Scientist: A leucine stands out among the charged residues at this site on Corynebacterium arsenate reductase, the target of a 92-residue minibinder.

The target sequence is: MTSVLFLCNTNRGKSQMAAALAKKHAPDWEIHSAGVQTTEQHREQGVNAEAQASLAKIGADMSGTPTLIDESLASSVDHVIVVGDAHYAGNCERWEIEDPSLRGMEGEERMDALRDDIDARVRAFLDAHA

The starting binder is: QLDERVAREIREKFREVREMLKYLKGNMSWIPIGVISGILEHIKKILSQIQDELDEDDPDSEEFEDARQEWREQVREYLEVKAAFKKEKAAR

Modelled complex:
Amino acid sequence: MTSVLFLCNTNRGKSQMAAALAKKHAPDWEIHSAGVQTTEQHREQGVNAEAQASLAKIGADMSGTPTLIDESLASSVDHVIVVGDAHYAGNCERWEIEDPSLRGMEGEERMDALRDDIDARVRAFLDAHA
Amino acid sequence: QLDERVAREIREKFREVREMLKYLKGNMSWIPIGVISGILEHIKKILSQIQDELDEDDPDSEEFEDARQEWREQVREYLEVKAAFKKEKAAR
Repeated sequence: MTSVLFLCNTNRGKSQMAAALAKKHAPDWEIHSAGVQTTEQHREQGVNAEAQASLAKIGADMSGTPTLIDESLASSVDHVIVVGDAHYAGNCERWEIEDPSLRGMEGEERMDALRDDIDARVRAFLDAHA
Repeated sequence: QLDERVAREIREKFREVREMLKYLKGNMSWIPIGVISGILEHIKKILSQIQDELDEDDPDSEEFEDARQEWREQVREYLEVKAAFKKEKAAR
């Protein structure tokens, strides 16, 4: 069973999005996500509601809890993927994600475009390791 | 509540973007095209870093709402300068 850890800074947004999309497309894989800088406040705030709503539109369930990275888990999974600019010194693949607002997109449209970029990367990654 | 260290870093990034945009606006007609392009790319990277900070740290604080408004203004200005650069490049 292939295992993947998606990382971002707080695990409120991009890594949760990637994980939910990966679970949707590859339910037989062991999928995790975490943040390199997640605090108790991030845990209390929960996942980004706009991102969660955007993923729900395409049938992806983003209902996780922001979680600080566990280095033991990170060293044991088959793949570690950093989604965005988070700092992580270990062996990993990095996905540079440009925020659609830098192209003039706002609100729901912005979040849906961000979701679609991440979804395309998740699907490409899954296909390459199927 | 906004973390003071994060707030200071964001304010410094806003200042840096503001200075670069002002410089481009005042000097675009004579700066080499490659230099303008490099500055715009640097601005884009800083604005992306600010957006990540604003999305991730404290969405409910008034100070973050003020920062989000400033970020939107700087993105708008960045896009205007980028459009002006496209015209300048075509004219040269």

How do they meet?

Colleague: That leucine is the target's Leu102, and the binder covers it with Lys44 and Leu47 from helix 2 and Val75 from helix 3. Binder Lys44, Asp52 and Asp55 form salt bridges with target Glu98, Lys14 and Arg110, respectively. Every structure and binding outcome here comes from computation, with no experimental measurement behind it. Each variant is made from, and compared with, the best design so far, the incumbent.

Scientist: What does Ile46 to Ala do in the binder's helix 2?

Colleague: Predicted binding is about the same. Neither side chain keeps a contact with the target, which probably explains why trimming it matters so little. The incumbent keeps Ile46.

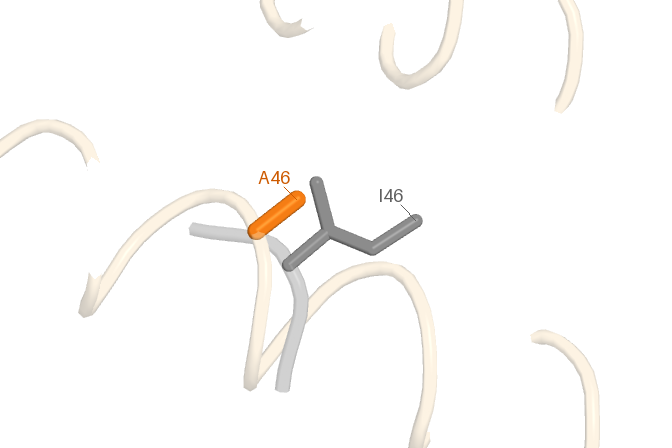
Ile46 to Ala is shown with the old side chain gray and the new one orange; target residues, blue in close-ups, are too distant to appear here. Dashes in these pictures mark polar contacts in a single prediction; some don't hold up in repeat predictions, and the text doesn't count them.

Scientist: And Leu79 to Ile, in helix 3?

Colleague: That is computed to be neutral, so Leu79 stays. Both isomers only graze target Leu102 and Gly104.

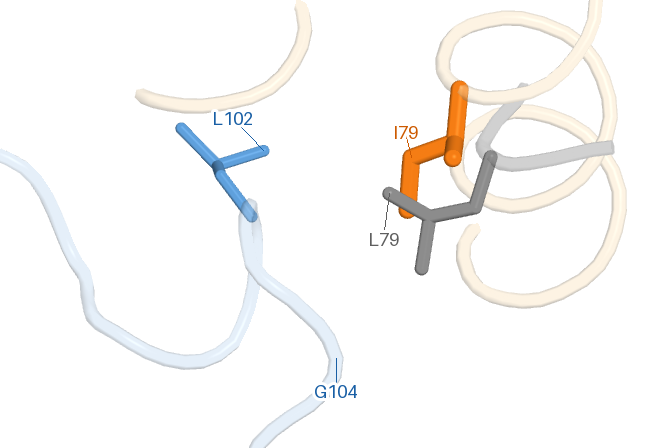
Leu79 to Ile is shown beside target Leu102 and Gly104.

Scientist: What about Glu56 to Trp, in helix 2?

Colleague: This variant is predicted to bind more tightly and becomes the incumbent. The glutamate rests against target Thr10, whereas the tryptophan lies against Arg12, Gly13 and Asn48 and makes a backbone hydrogen bond with Arg12. Its broad ring plausibly covers these target loops better than a flexible acid can. Elsewhere, binder Ser48 gains a hydrogen bond to target Asp85.

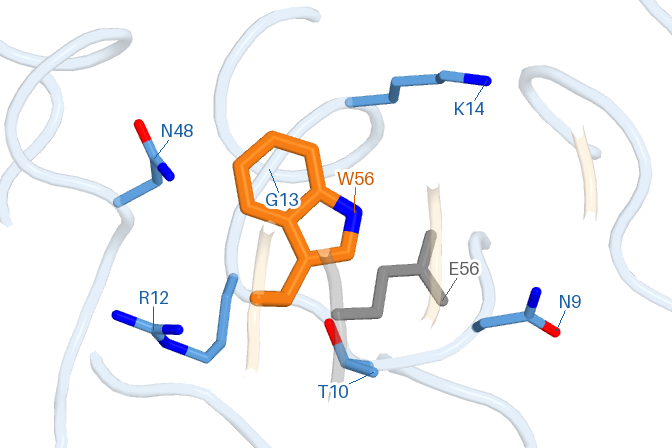
Glu56 to Trp is shown with target Thr10, Arg12, Gly13 and Asn48.

Scientist: How do Ser48 to Val and Asp57 to Ser fare, both in helix 2?

Colleague: Together they are predicted to impair binding and are dropped. In the incumbent, Ser48 hydrogen bonds to target Asp85, and Asp57 to target His42. Valine has no hydroxyl and serine has less reach than aspartate, so either bond might suffer, but the variant cannot be placed reliably on the target.

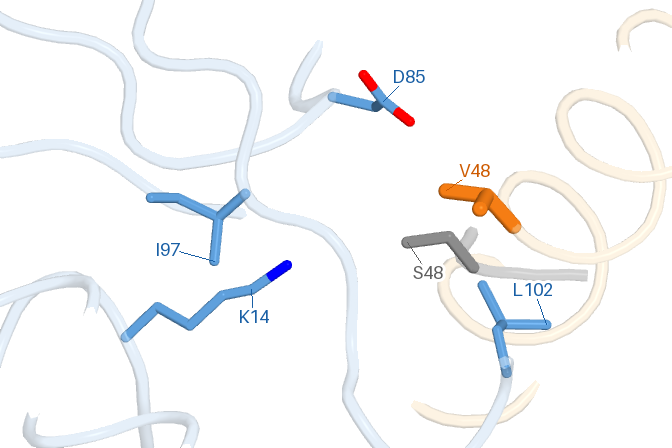
Ser48 to Val is shown near target Lys14, Asp85, Ile97 and Leu102.

Scientist: And Lys45 to Ile with Asp57 to Gln, on the same helix?

Colleague: That is a poorer predicted binder, so the incumbent stands. Isoleucine cannot keep the salt bridge from Lys45 to target Asp85, and glutamine changes the partner of target His42. The new arrangement is too uncertain to say which matters.

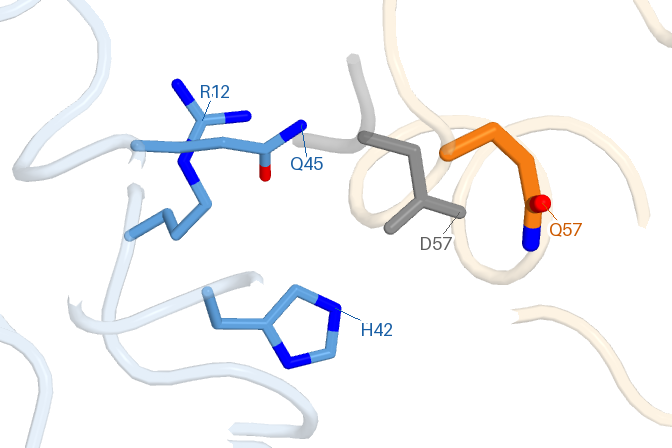
Asp57 to Gln is shown with target Arg12, His42 and Gln45.

Scientist: What about Asp58 to Asn, in the loop after helix 2, with Leu79 to Tyr?

Colleague: The variant is predicted to bind far more weakly and is set aside. Asp58 has no lasting target contact, and Leu79 only brushes the surface. A bulky tyrosine might crowd the target near Leu102, but without a dependable model of the complex, the contacts leave the loss unexplained.

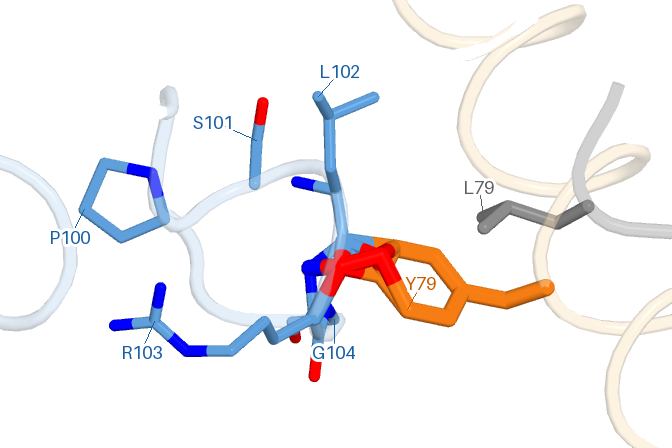
Leu79 to Tyr is shown beside target residues Pro100 through Gly104.

Scientist: How about Lys45 to Arg with Asp58 to Val?

Colleague: This pair is predicted to improve binding greatly, and both edits enter the incumbent. Arg45 gives up the lysine's salt bridge to target Asp85, and binder Ser48 loses its bond there too. Val58 just reaches target Gln45, while binder Trp56 gains a backbone hydrogen bond to target Thr10 and binder Asp57 settles against that threonine. The end of helix 2 may seat better, though neither edit can be credited alone.

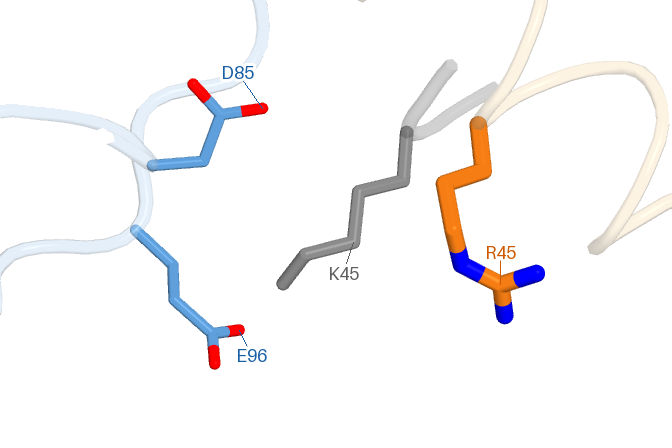
Lys45 to Arg is shown with target Asp85 and Glu96.

Scientist: What comes of Ser48 to Tyr with Val75 to Asp?

Colleague: They are computed to be strongly unfavorable, and neither is kept. Ser48 skims target Leu102 and Val75 packs against it. No trustworthy structure emerges for the variant, but a charge beside that leucine could be costly to bury, and tyrosine may be too large.

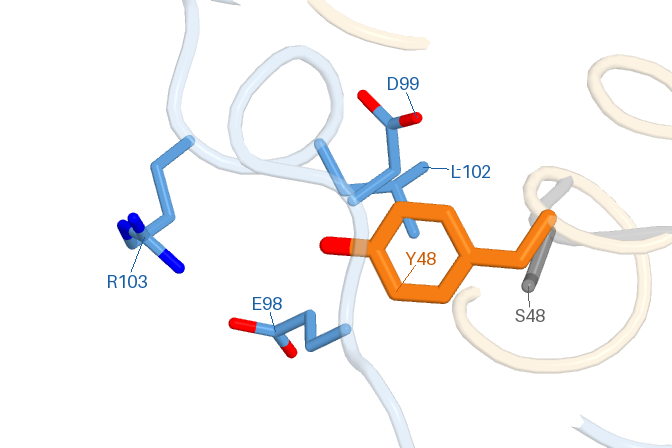
Ser48 to Tyr, laid onto the incumbent's pose, is shown with target Glu98, Asp99, Leu102 and Arg103.

Scientist: And Asp3 to Lys, in helix 1, with Lys44 to Ala?

Colleague: That makes a much poorer predicted binder, leaving the incumbent in place. Position 3 loses only a glancing contact with target Gln41, but alanine removes the salt bridge to target Glu98, the likelier cause. New packing of binder Leu47 and Tyr78 against target Leu102 does not compensate.

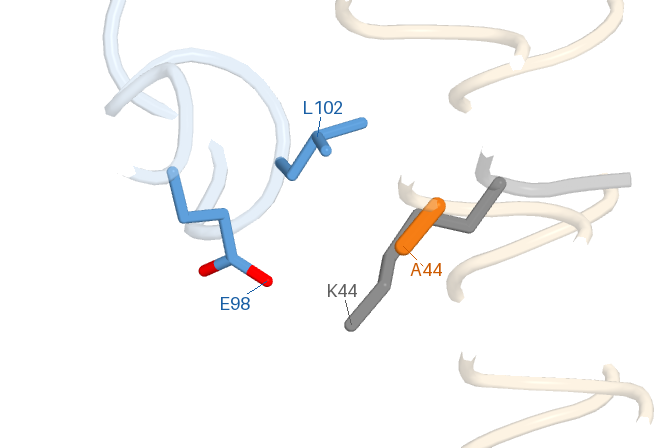
Lys44 to Ala is shown beside target Glu98 and Leu102.

Scientist: Suppose the edits are Asp3 to Leu, Lys44 to Met and Leu79 to Phe?

Colleague: Binding is predicted to be far weaker, so none carries forward. Methionine has roughly lysine's length but no charge to offer target Glu98. Leu79, which now rests on target Arg103, also grows bulkier. The variant's placement is unresolved, so these remain possible causes.

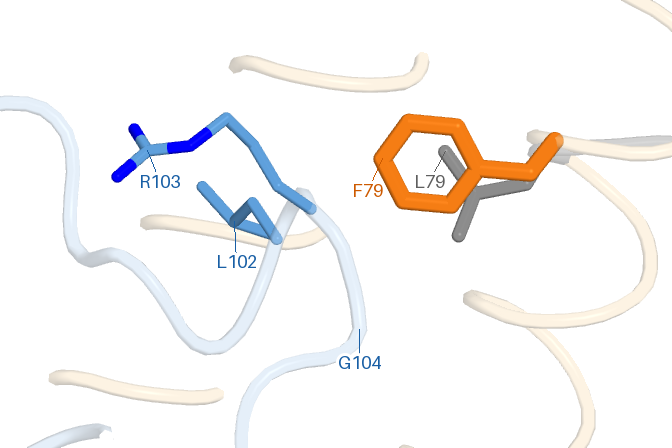
Leu79 to Phe, overlaid on the incumbent's pose, is shown with target Leu102, Arg103 and Gly104.

Scientist: What about Gln51 to Leu, in helix 2, with Asp57 to His and Leu79 to Phe?

Colleague: These are predicted to impair binding severely and are discarded. In the incumbent, Gln51 hydrogen bonds to target Asp99, while Asp57 touches target Thr10 and bonds to His42. A histidine ring may fit that spot poorly, but the new contacts cannot be read with confidence.

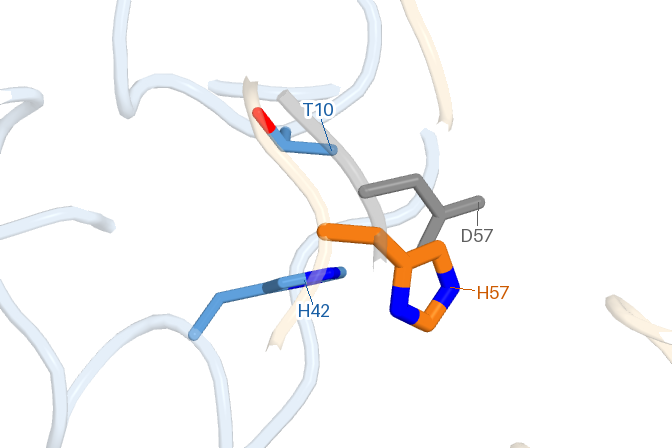
Asp57 to His is shown with target Thr10 and His42.

Scientist: What does Asp55 to Met do alone, in helix 2?

Colleague: It is predicted to bind much more weakly, so Asp55 stays. The aspartate sits near the like charge of target Asp99 but pairs with target Arg110. Methionine trades both for packing against target Arg110 and Met111. Binder Trp56 also loses contact with target Leu114 and its bond to Thr10, and binder Leu79 stops packing against target Arg103. The salt bridge seems to outweigh the repulsion, perhaps by holding the helix in position.

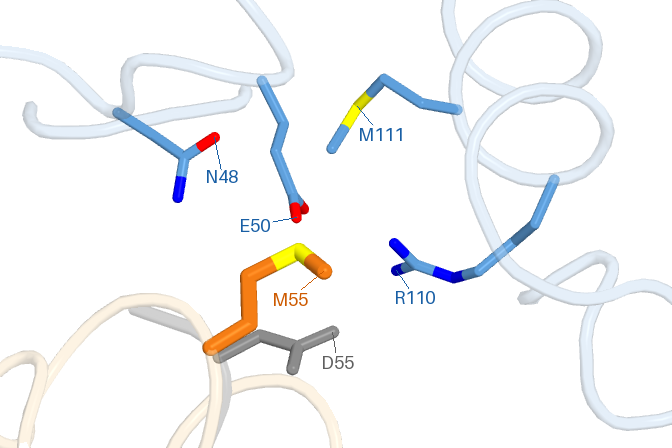
Asp55 to Met is shown with target Asn48, Glu50, Arg110 and Met111.

Scientist: And Gln51 to Arg, Asp57 to Glu and Leu79 to Phe?

Colleague: The combination is computed to be highly unfavorable, and the incumbent holds. Arg51 gains a salt bridge to target Glu106 and a hydrogen bond to Ser101, but loses the bond to Asp99 and approaches the target's positive Arg110. Glu57 keeps only the backbone bond to target His42, and Phe79 shifts from target Arg103 to Leu102. Repulsion and lost bonds may outweigh the gains.

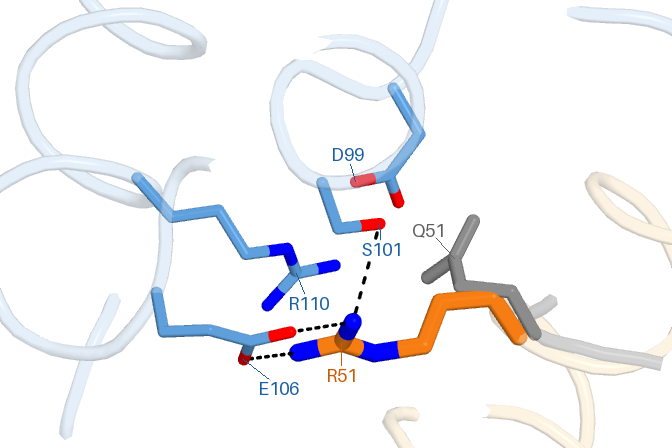
Gln51 to Arg is shown among target Asp99, Ser101, Glu106 and Arg110.

Scientist: How do Ser48 to Gln and Gln51 to Ile fare with Trp71 to Tyr, in helix 3?

Colleague: This is a better predicted binder and the new incumbent. Gln48 reaches farther than serine, hydrogen bonding to the backbone of target Asp99 and packing against Asp99 and Leu102. Ile51 forgoes a hydrogen bond but lies against target Asp99 and Arg110. Tyr71 loses tryptophan's contact with target Leu102 and adds a hydrogen bond to Ser101. Binder Leu47 and Trp56 also gain packing against target Leu102 and Lys14, respectively. The fit appears closer, with the credit belonging to the edits as a set.

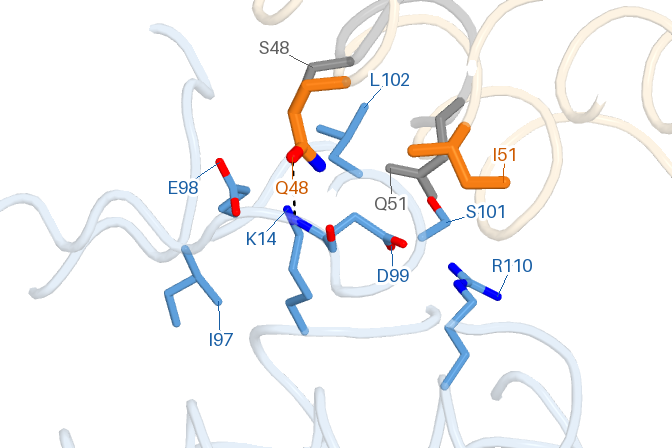
Gln51 to Ile and Ser48 to Gln are shown with target Asp99, Ser101, Leu102 and Arg110.

Scientist: What about Arg15 to Ala, in helix 1, with Lys44 to Arg?

Colleague: Predicted binding is essentially unchanged, and the incumbent remains. Position 15 has no stable target contact either way, and Arg44 preserves the salt bridge to target Glu98, suggesting that either positive side chain serves.

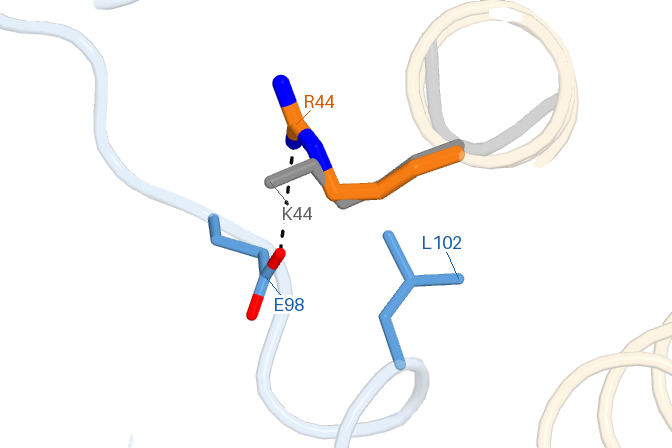
Lys44 to Arg is shown beside target Glu98 and Leu102.

Scientist: And Gln48 to Arg and Ile51 to Leu, with Asp60 to Asn in the loop?

Colleague: They are predicted to weaken binding sharply and are not adopted. Arg48 pairs with target Asp85, abandoning glutamine's hold on Asp99 and Leu102. Leu51 keeps the same partners, and Asn60 comes just within reach of target Glu50. Binder Trp56 gains target Arg12 but loses Lys14 and Leu114, so the new salt bridge may come at the expense of the wider fit.

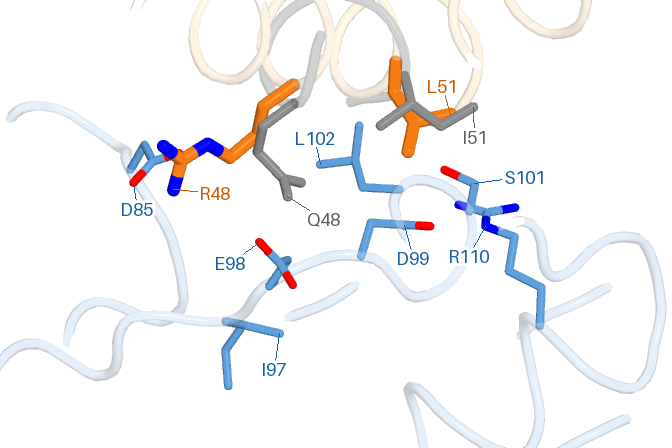
Gln48 to Arg and Ile51 to Leu are shown with target Asp85, Asp99, Leu102 and Arg110.

Scientist: What happens with Ile51 to Met and, in helix 3, Tyr78 to Phe?

Colleague: The result is a far poorer predicted binder, and neither edit stays. Met51 touches target Asp99 and Arg110 just as isoleucine does, and Phe78 loses only a faint contact with target Leu102. The contacts do not explain so large a drop.

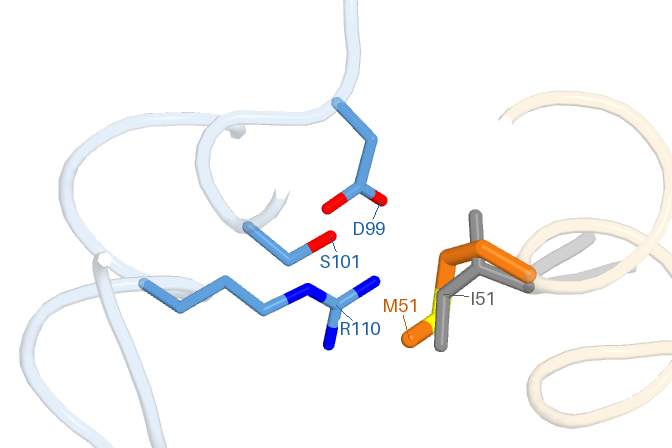
Ile51 to Met is shown with target Asp99, Ser101 and Arg110.

Scientist: Which design is best overall?

Colleague: The one carrying Lys45 to Arg, Ser48 to Gln, Gln51 to Ile, Glu56 to Trp, Asp58 to Val and Trp71 to Tyr. It is predicted to bind far more tightly than the start, with a confidently modelled interface.

Its sequence is: QLDERVAREIREKFREVREMLKYLKGNMSWIPIGVISGILEHIKRILQQIIDELDWDVPDSEEFEDARQEYREQVREYLEVKAAFKKEKAAR

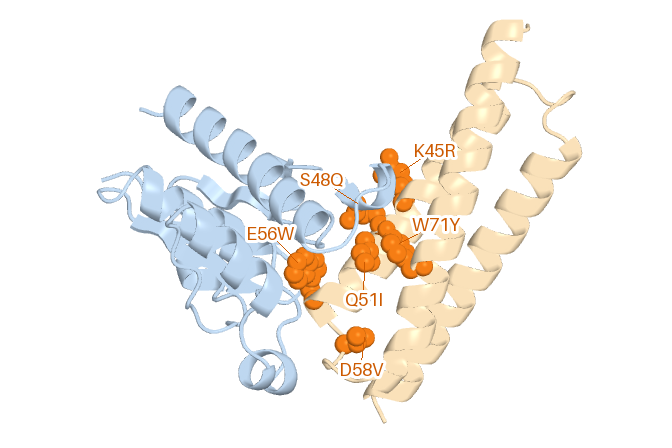
The whole final complex is shown with the target pale blue, the binder pale orange and the side chains that differ from the start as orange spheres.

Scientist: So what does this target want from a binder?

Colleague: The predictions favor an interface carried mainly by helix 2. Single edits support a broad aromatic, tryptophan, at binder position 56 against the target's loops, and aspartate at 55 facing target Arg110. Combined edits suggest a positive charge at 44 for target Glu98, aspartate at 57 for target His42, and nonpolar side chains at 47 and 75 around target Leu102. Binder Gln48, Ile51 and Tyr71 are favored as a set along target Asp99 to Leu102, and binder Arg45 and Val58 as a pair.

The predictions disfavor variants that remove the charge at 44 or 55, replace Asp57, or put an acid at 75 or an aromatic ring at 79, although only the edit at 55 is isolated. They also caution against chasing extra salt bridges, which here accompany weaker predicted binding when existing hydrogen bonds and packing are lost.